Engineer: The target is the double-stranded DNA-binding protein of Bacillus phage Nf: MRKMMQREVTYTTAQLARMKMVDGEVTAEVLEPVTLIGNLSVEQAQREINKRSEFKENPAQVVGVEANTQLYELPLDVFLEHATVKERPATKEEVAEVQA

The starting minibinder is: SEDFGALTEKQLERIVAQLEREAPELRAETEKRPNDAQGKDYKRRGKDLFKQSHSLRRGFERFRKGELSKAELISMIAKLVAKIVYLRMKVAAS

Backbone model:
């Protein structure tokens, strides 16, 4: 019997546009959407978009968001085979536990 | 990017009038949709942006009276434009 690891990941697709003036009227240039990690509101997505270098000098407005949840499954034995071991110094709490 | 802060009162009124014209047209377009889940959502959004166009006109009048800043009015314009753009994108894709 093979054990499976499961993880849900939520992505938010941010729809982007830029307001422009054409002949005294406002219009919008629709841009390629951007996928962001998490379940983000329009306001949260706007903050994430503002952090990206490609939008620093030519900001884009988030006009809408759509969230999707994806289930990822990976056999546990496959995960353990490829896992990377990292070492760190023990915390004061971890050292205290040994001395108890 | 555009500097909307440089717009005159007359230019801002022209934009408000534009959006007062476009919102009911887009609402009318959504009212033609079938009454499935998607169509009901588009009709709800159309009604909302129509109501917000009237709120925008009232905001412009407050701006003229000095009761609303230019930055606040521009924010109202940006929000309504975003809703119109998004709904048009969804309608075009459906």
């Amino acid at each position: 019997m093979r054990k499976m690891m499961q993880r849900e990941v939520t992505y938010t697709t941010a729809q982007l546009a830029r307001m422009k003036m054409v002949d005294g009227e406002v219009t919008a240039e629709v841009l390629e959407p951007v996928t962001l990690i998490g379940n983000l509101s329009v306001e949260q997505a706007q903050r994430e978009i503002n952090k990206r270098s490609e939008f620093k000098e030519n900001p884009a407005q988030v006009v809408g968001v759509e969230a999707n949840t994806q289930l990822y499954e990976l056999p546990l034995d496959v995960f353990l085979e490829h896992a990377t071991v990292k070492e760190r110094p023990a915390t004061k709490e971890e050292v205290a536990e040994v001395q108890a | 990017s555009e500097d909307f802060g440089a717009l005159t009162e007359k230019q801002l009124e022209r934009i408000v009038a534009q959006l007062e014209r476009e919102a009911p047209e887009l609402r009318a377009e959504t009212e033609k949709r079938p009454n499935d889940a998607q169509g009901k959502d588009y009709k709800r959004r159309g009604k909302d942006l129509f109501k917000q166009s009237h709120s925008l006109r009232r905001g412009f009048e407050r701006f003229r009276k000095g009761e609303l800043s230019k930055a606040e009015l521009i924010s109202m314009i940006a929000k309504l434009v975003a809703k119109i753009v998004y709904l048009r994108m969804k309608v075009a894709a459906s």

Analyst: Every structure and binding effect we discuss is predicted by computation, not measured.

Engineer: The first design has M89Q, in binder helix 3, where methionine rests against target Q15 and V30. True or false: this costs some predicted binding.

Analyst: False; predicted binding improves, and this becomes the baseline. Glutamine keeps V30 but leaves Q15, while binder V81 and V85 reach target T27. A polar side chain may suit this spot and let the helix settle differently.

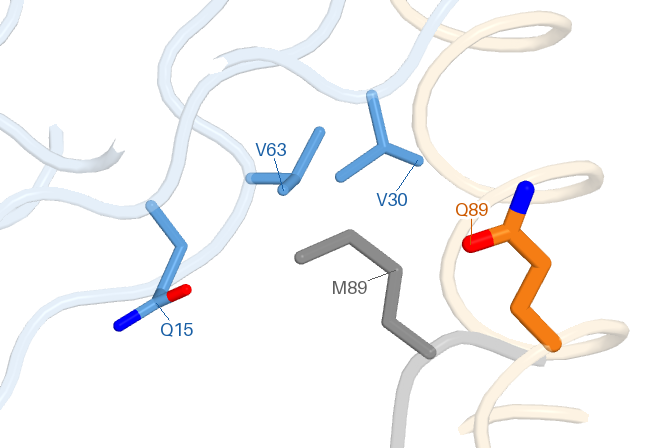
M89Q near target Q15, V30 and V63, with the old side chain gray, the new one orange and target residues blue. Dashes in these pictures mark polar contacts in a single prediction; only those that persist from model to model count as bonds in the text.

Engineer: Binder A82, on the same helix, touches target Q61. What's the likely effect of A82I?

Analyst: Likely a loss in binding, so alanine stays. Isoleucine reaches target A17 and V63 as well as Q61, but binder V85 loses target T27. It may be too bulky for the helix to sit properly.

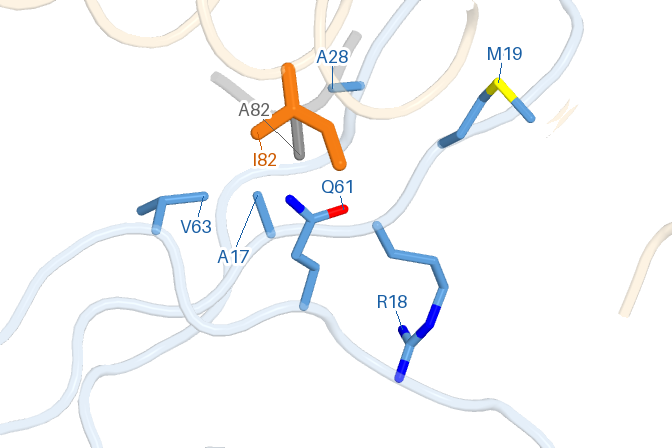
A82I among target A17, R18, M19, A28, Q61 and V63.

Engineer: In helix 1, binder L19 leans on target V26. Is L19Q bad news for binding?

Analyst: Neither good nor bad, as modelled, and the baseline stands. Glutamine only grazes V26, suggesting that this particular hydrophobic contact is dispensable.

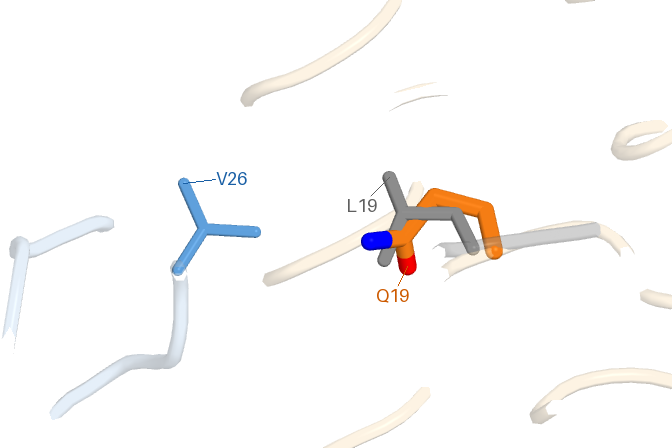
L19Q beside target V26.

Engineer: Binder K79, in helix 3, just brushes target Q61. True or false: K79G weakens binding.

Analyst: False; predicted binding is retained, though the mutation isn't kept. Glycine has the same marginal contact, so the lysine side chain probably contributes little.

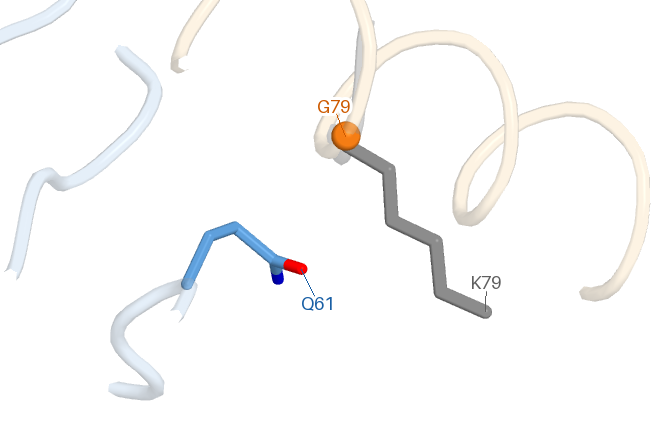
K79G beside target Q61.

Engineer: Further along helix 3, binder Y86 lies against target Q15 and V63. What's the likely effect of Y86T?

Analyst: Likely no real change, so tyrosine remains. Threonine holds on to V63 and gives up Q15. The aromatic ring appears optional.

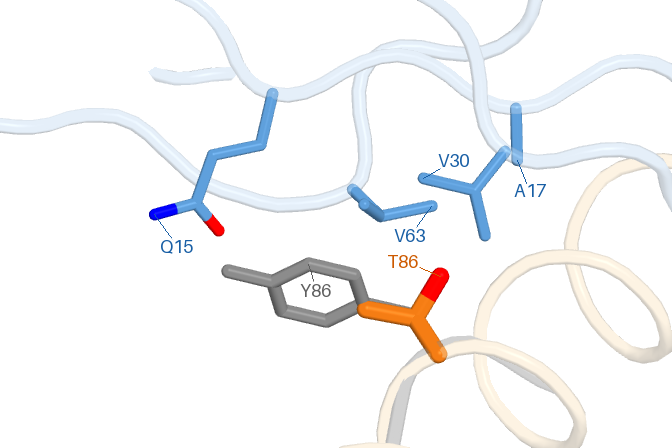
Y86T with target Q15, A17, V30 and V63.

Engineer: Binder loop residue D36 has no lasting target contact, while V85 in helix 3 meets target T27 and A28. Are D36N and V85F together bad news?

Analyst: Mildly, yes: predicted binding slips slightly, and neither is kept. Phenylalanine trades T27 for target E29 and V30, and binder Q89 loses V30. The ring may displace its neighbour, but the two mutations aren't separated.

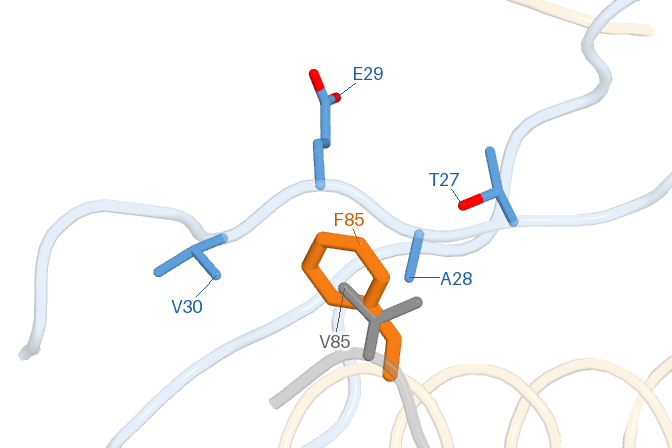
V85F alongside target T27, A28, E29 and V30.

Engineer: In the binder's opening loop, S1 skims target N58, and F4 nestles against target M19, K20 and M21. What is the expected outcome of S1A with F4D?

Analyst: Probably diminished binding, so the baseline holds. Neither new residue keeps a stable contact, and binder E2 loses target K20 and M21, including a backbone hydrogen bond. Charged aspartate is plausibly a poor substitute for a ring against methionines, though S1A could contribute.

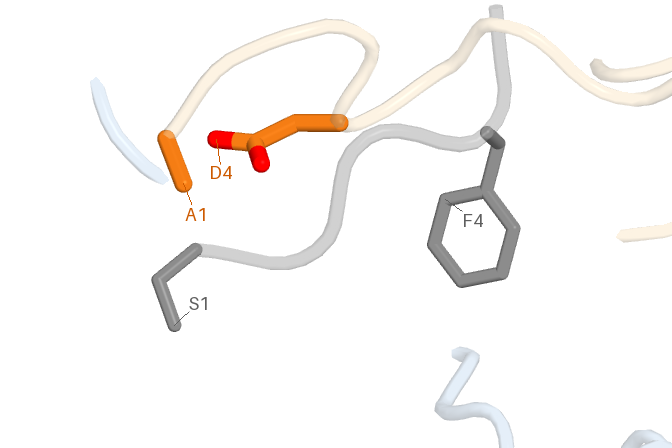
F4D and S1A, with the old binder overlaid on the new pose and no target residue close enough to draw.

Engineer: Binder A78, in helix 3, sits against target M19 and Q61. True or false: A78T sacrifices some binding.

Analyst: True, predicted binding falls, and alanine stays. Threonine touches the same residues, but binder A82 loses target Q61. The helix may approach too closely here to fit a branched side chain.

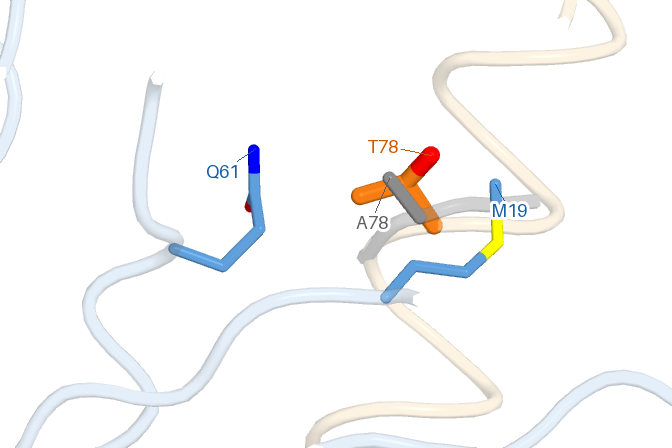
A78T against target M19 and Q61.

Engineer: What's the likely effect of A78H, replacing that same alanine by target M19 and Q61?

Analyst: Likely a loss in binding, so it's dropped too. Histidine's backbone hydrogen-bonds to Q61, but the snug fit against M19 and Q61 disappears. Both replacements are larger and more polar than alanine, which suggests a small nonpolar residue fits best.

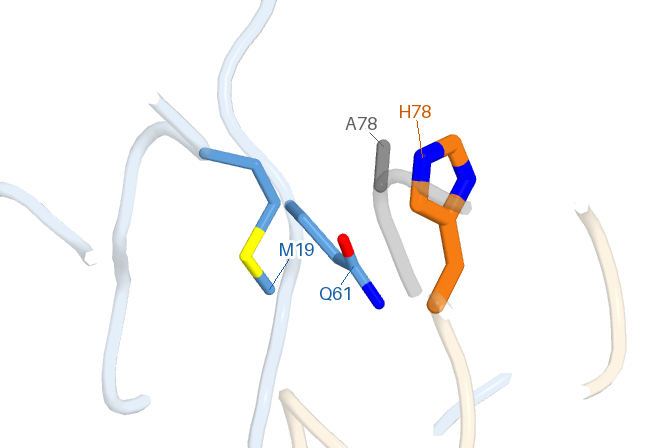
A78H near target M19 and Q61.

Engineer: Back to binder F4, on target M19, K20 and M21, and binder Y86, on target Q15 and V63. Is F4V with Y86N bad news?

Analyst: Yes, for predicted binding, and the baseline is unchanged. Asparagine retains V63, but valine finds no stable partner and binder E2 again loses its hold. Both designs lacking F4 loosen this loop, hinting that the ring anchors it, though neither isolates that mutation.

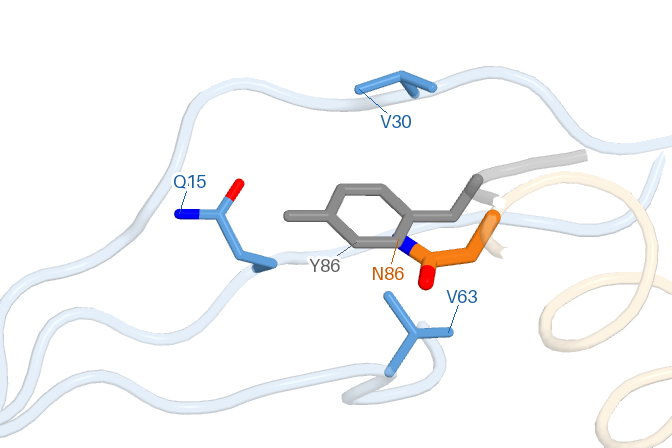
Y86N with target Q15, V30 and V63.

Engineer: Binder K83, in helix 3, hardly reaches target V63. What is the expected outcome of K83Y?

Analyst: Probably unchanged binding, so it isn't carried forward. Tyrosine also only brushes V63, and its ring apparently finds little extra surface to cover.

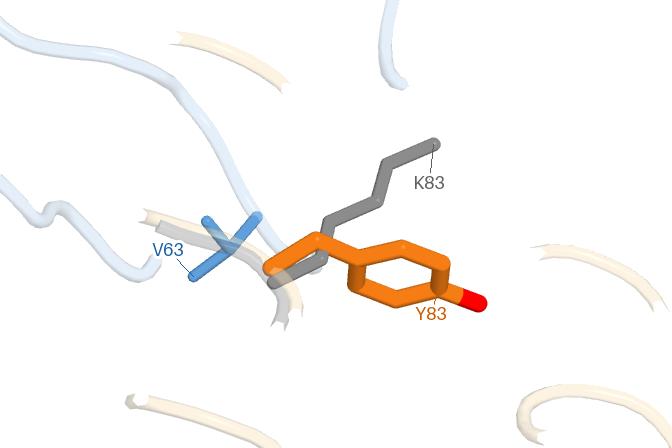
K83Y beside target V63.

Engineer: Binder I15, in helix 1, contacts target M21 and V26. True or false: I15A costs some binding.

Analyst: False; it gains slightly in predicted binding and becomes the baseline. Alanine keeps V26 without M21, and binder A82 now meets target A17. Less bulk may let the binder settle closer, though that A17 contact also appears in designs that don't improve.

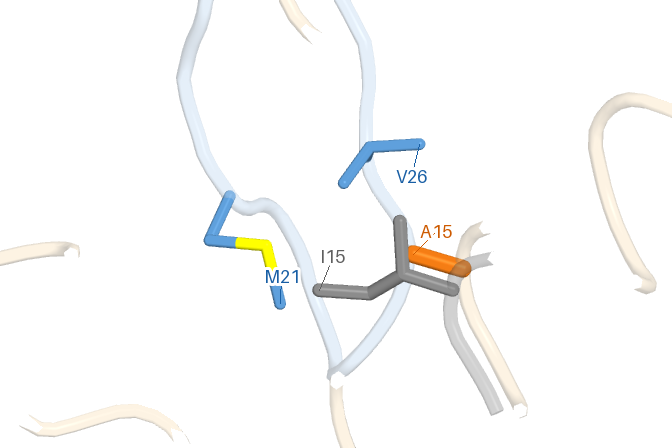
I15A near target M21 and V26.

Engineer: In helix 3, binder V81 fits against target M19, V26 and T27, and binder Y86 against target Q15 and V63. What's the likely effect of V81L with Y86N?

Analyst: Likely a large loss in binding, so neither stays. Leucine adds target A28, but asparagine has no stable contact. Binder F4, L19 and A82 lose target M21, V26 and A17, respectively. The longer leucine may wedge the binder into a poorer pose, but Y86N could share the blame.

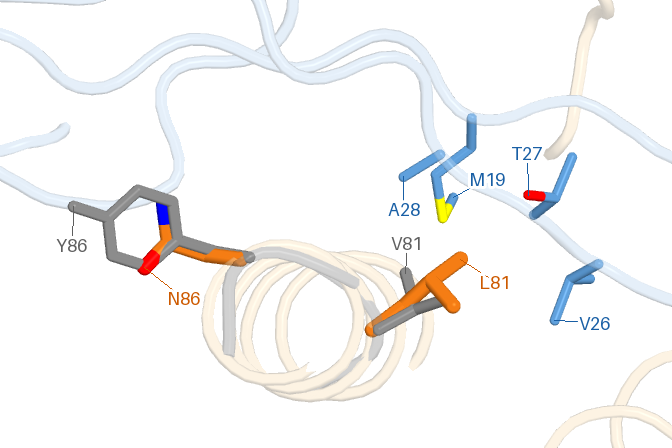
V81L and Y86N with target M19, V26, T27 and A28, the old binder overlaid on the new pose.

Engineer: Binder R14, in helix 1, makes glancing contact with target G24. Is R14L bad news?

Analyst: Neither good nor bad in the prediction, so arginine remains. Leucine doesn't engage the target consistently, and other contacts are undisturbed. The position looks peripheral.

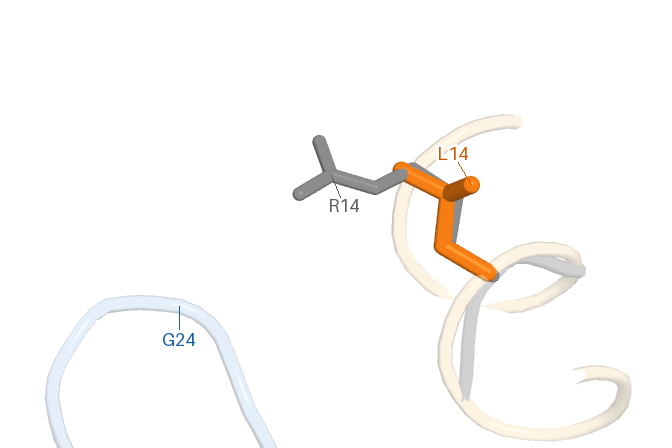
R14L near target G24.

Engineer: In helix 3, binder A82 now touches target A17 and Q61, and binder K83 rests on target V63. What is the expected outcome of A82T with K83R?

Analyst: Probably improved binding, making this the baseline. Threonine keeps alanine's partners and adds target R18 and A28. Arginine stays on V63 and hydrogen-bonds to the backbone of target V62. Threonine, smaller and more polar than isoleucine, may fill the space without crowding, while arginine is a good donor for backbone carbonyls. Neither can be credited alone.

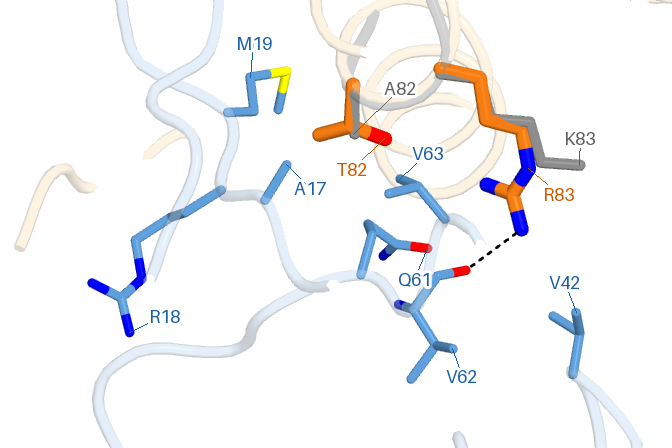
A82T and K83R among target A17, R18, M19, V42, Q61, V62 and V63.

Engineer: Which design is best overall?

Analyst: The one carrying I15A, A82T, K83R and M89Q. Its predicted binding is far better than the start's, and its interface is modelled with confidence: SEDFGALTEKQLERAVAQLEREAPELRAETEKRPNDAQGKDYKRRGKDLFKQSHSLRRGFERFRKGELSKAELISMIAKLVTRIVYLRQKVAAS

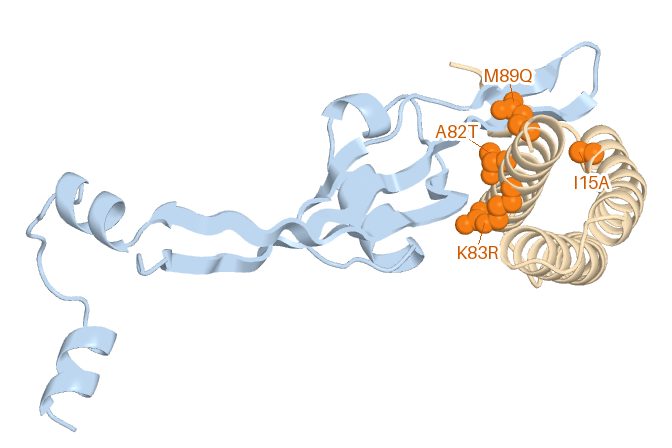
The final complex, with the target pale blue, the binder pale orange and side chains that differ from the start as orange spheres.

Engineer: What does this target want from a binder?

Analyst: The predictions favor a helix lying close against the target's strands, with compact side chains over target A17, M19 and V26 through A28. On the binder, that means alanine at 78 and probably valines at 81 and 85. They also favor threonine at 82 paired with arginine at 83, which reaches the target backbone. Binder F4 appears to anchor the opening loop on the target's methionines. Glutamine does better than methionine at binder position 89, and alanine has a slight edge over isoleucine at 15, while 14, 19, 79 and 86 each tolerate a substitution.

The main thing to avoid is excess bulk along the binder's contact face: threonine or histidine at 78, isoleucine at 82 and, less certainly because they come in paired mutations, leucine at 81 or phenylalanine at 85. Removing the F4 ring also looks risky. A side chain can touch more of the target and still lower predicted binding, so judge it by what happens to its neighbours' contacts too.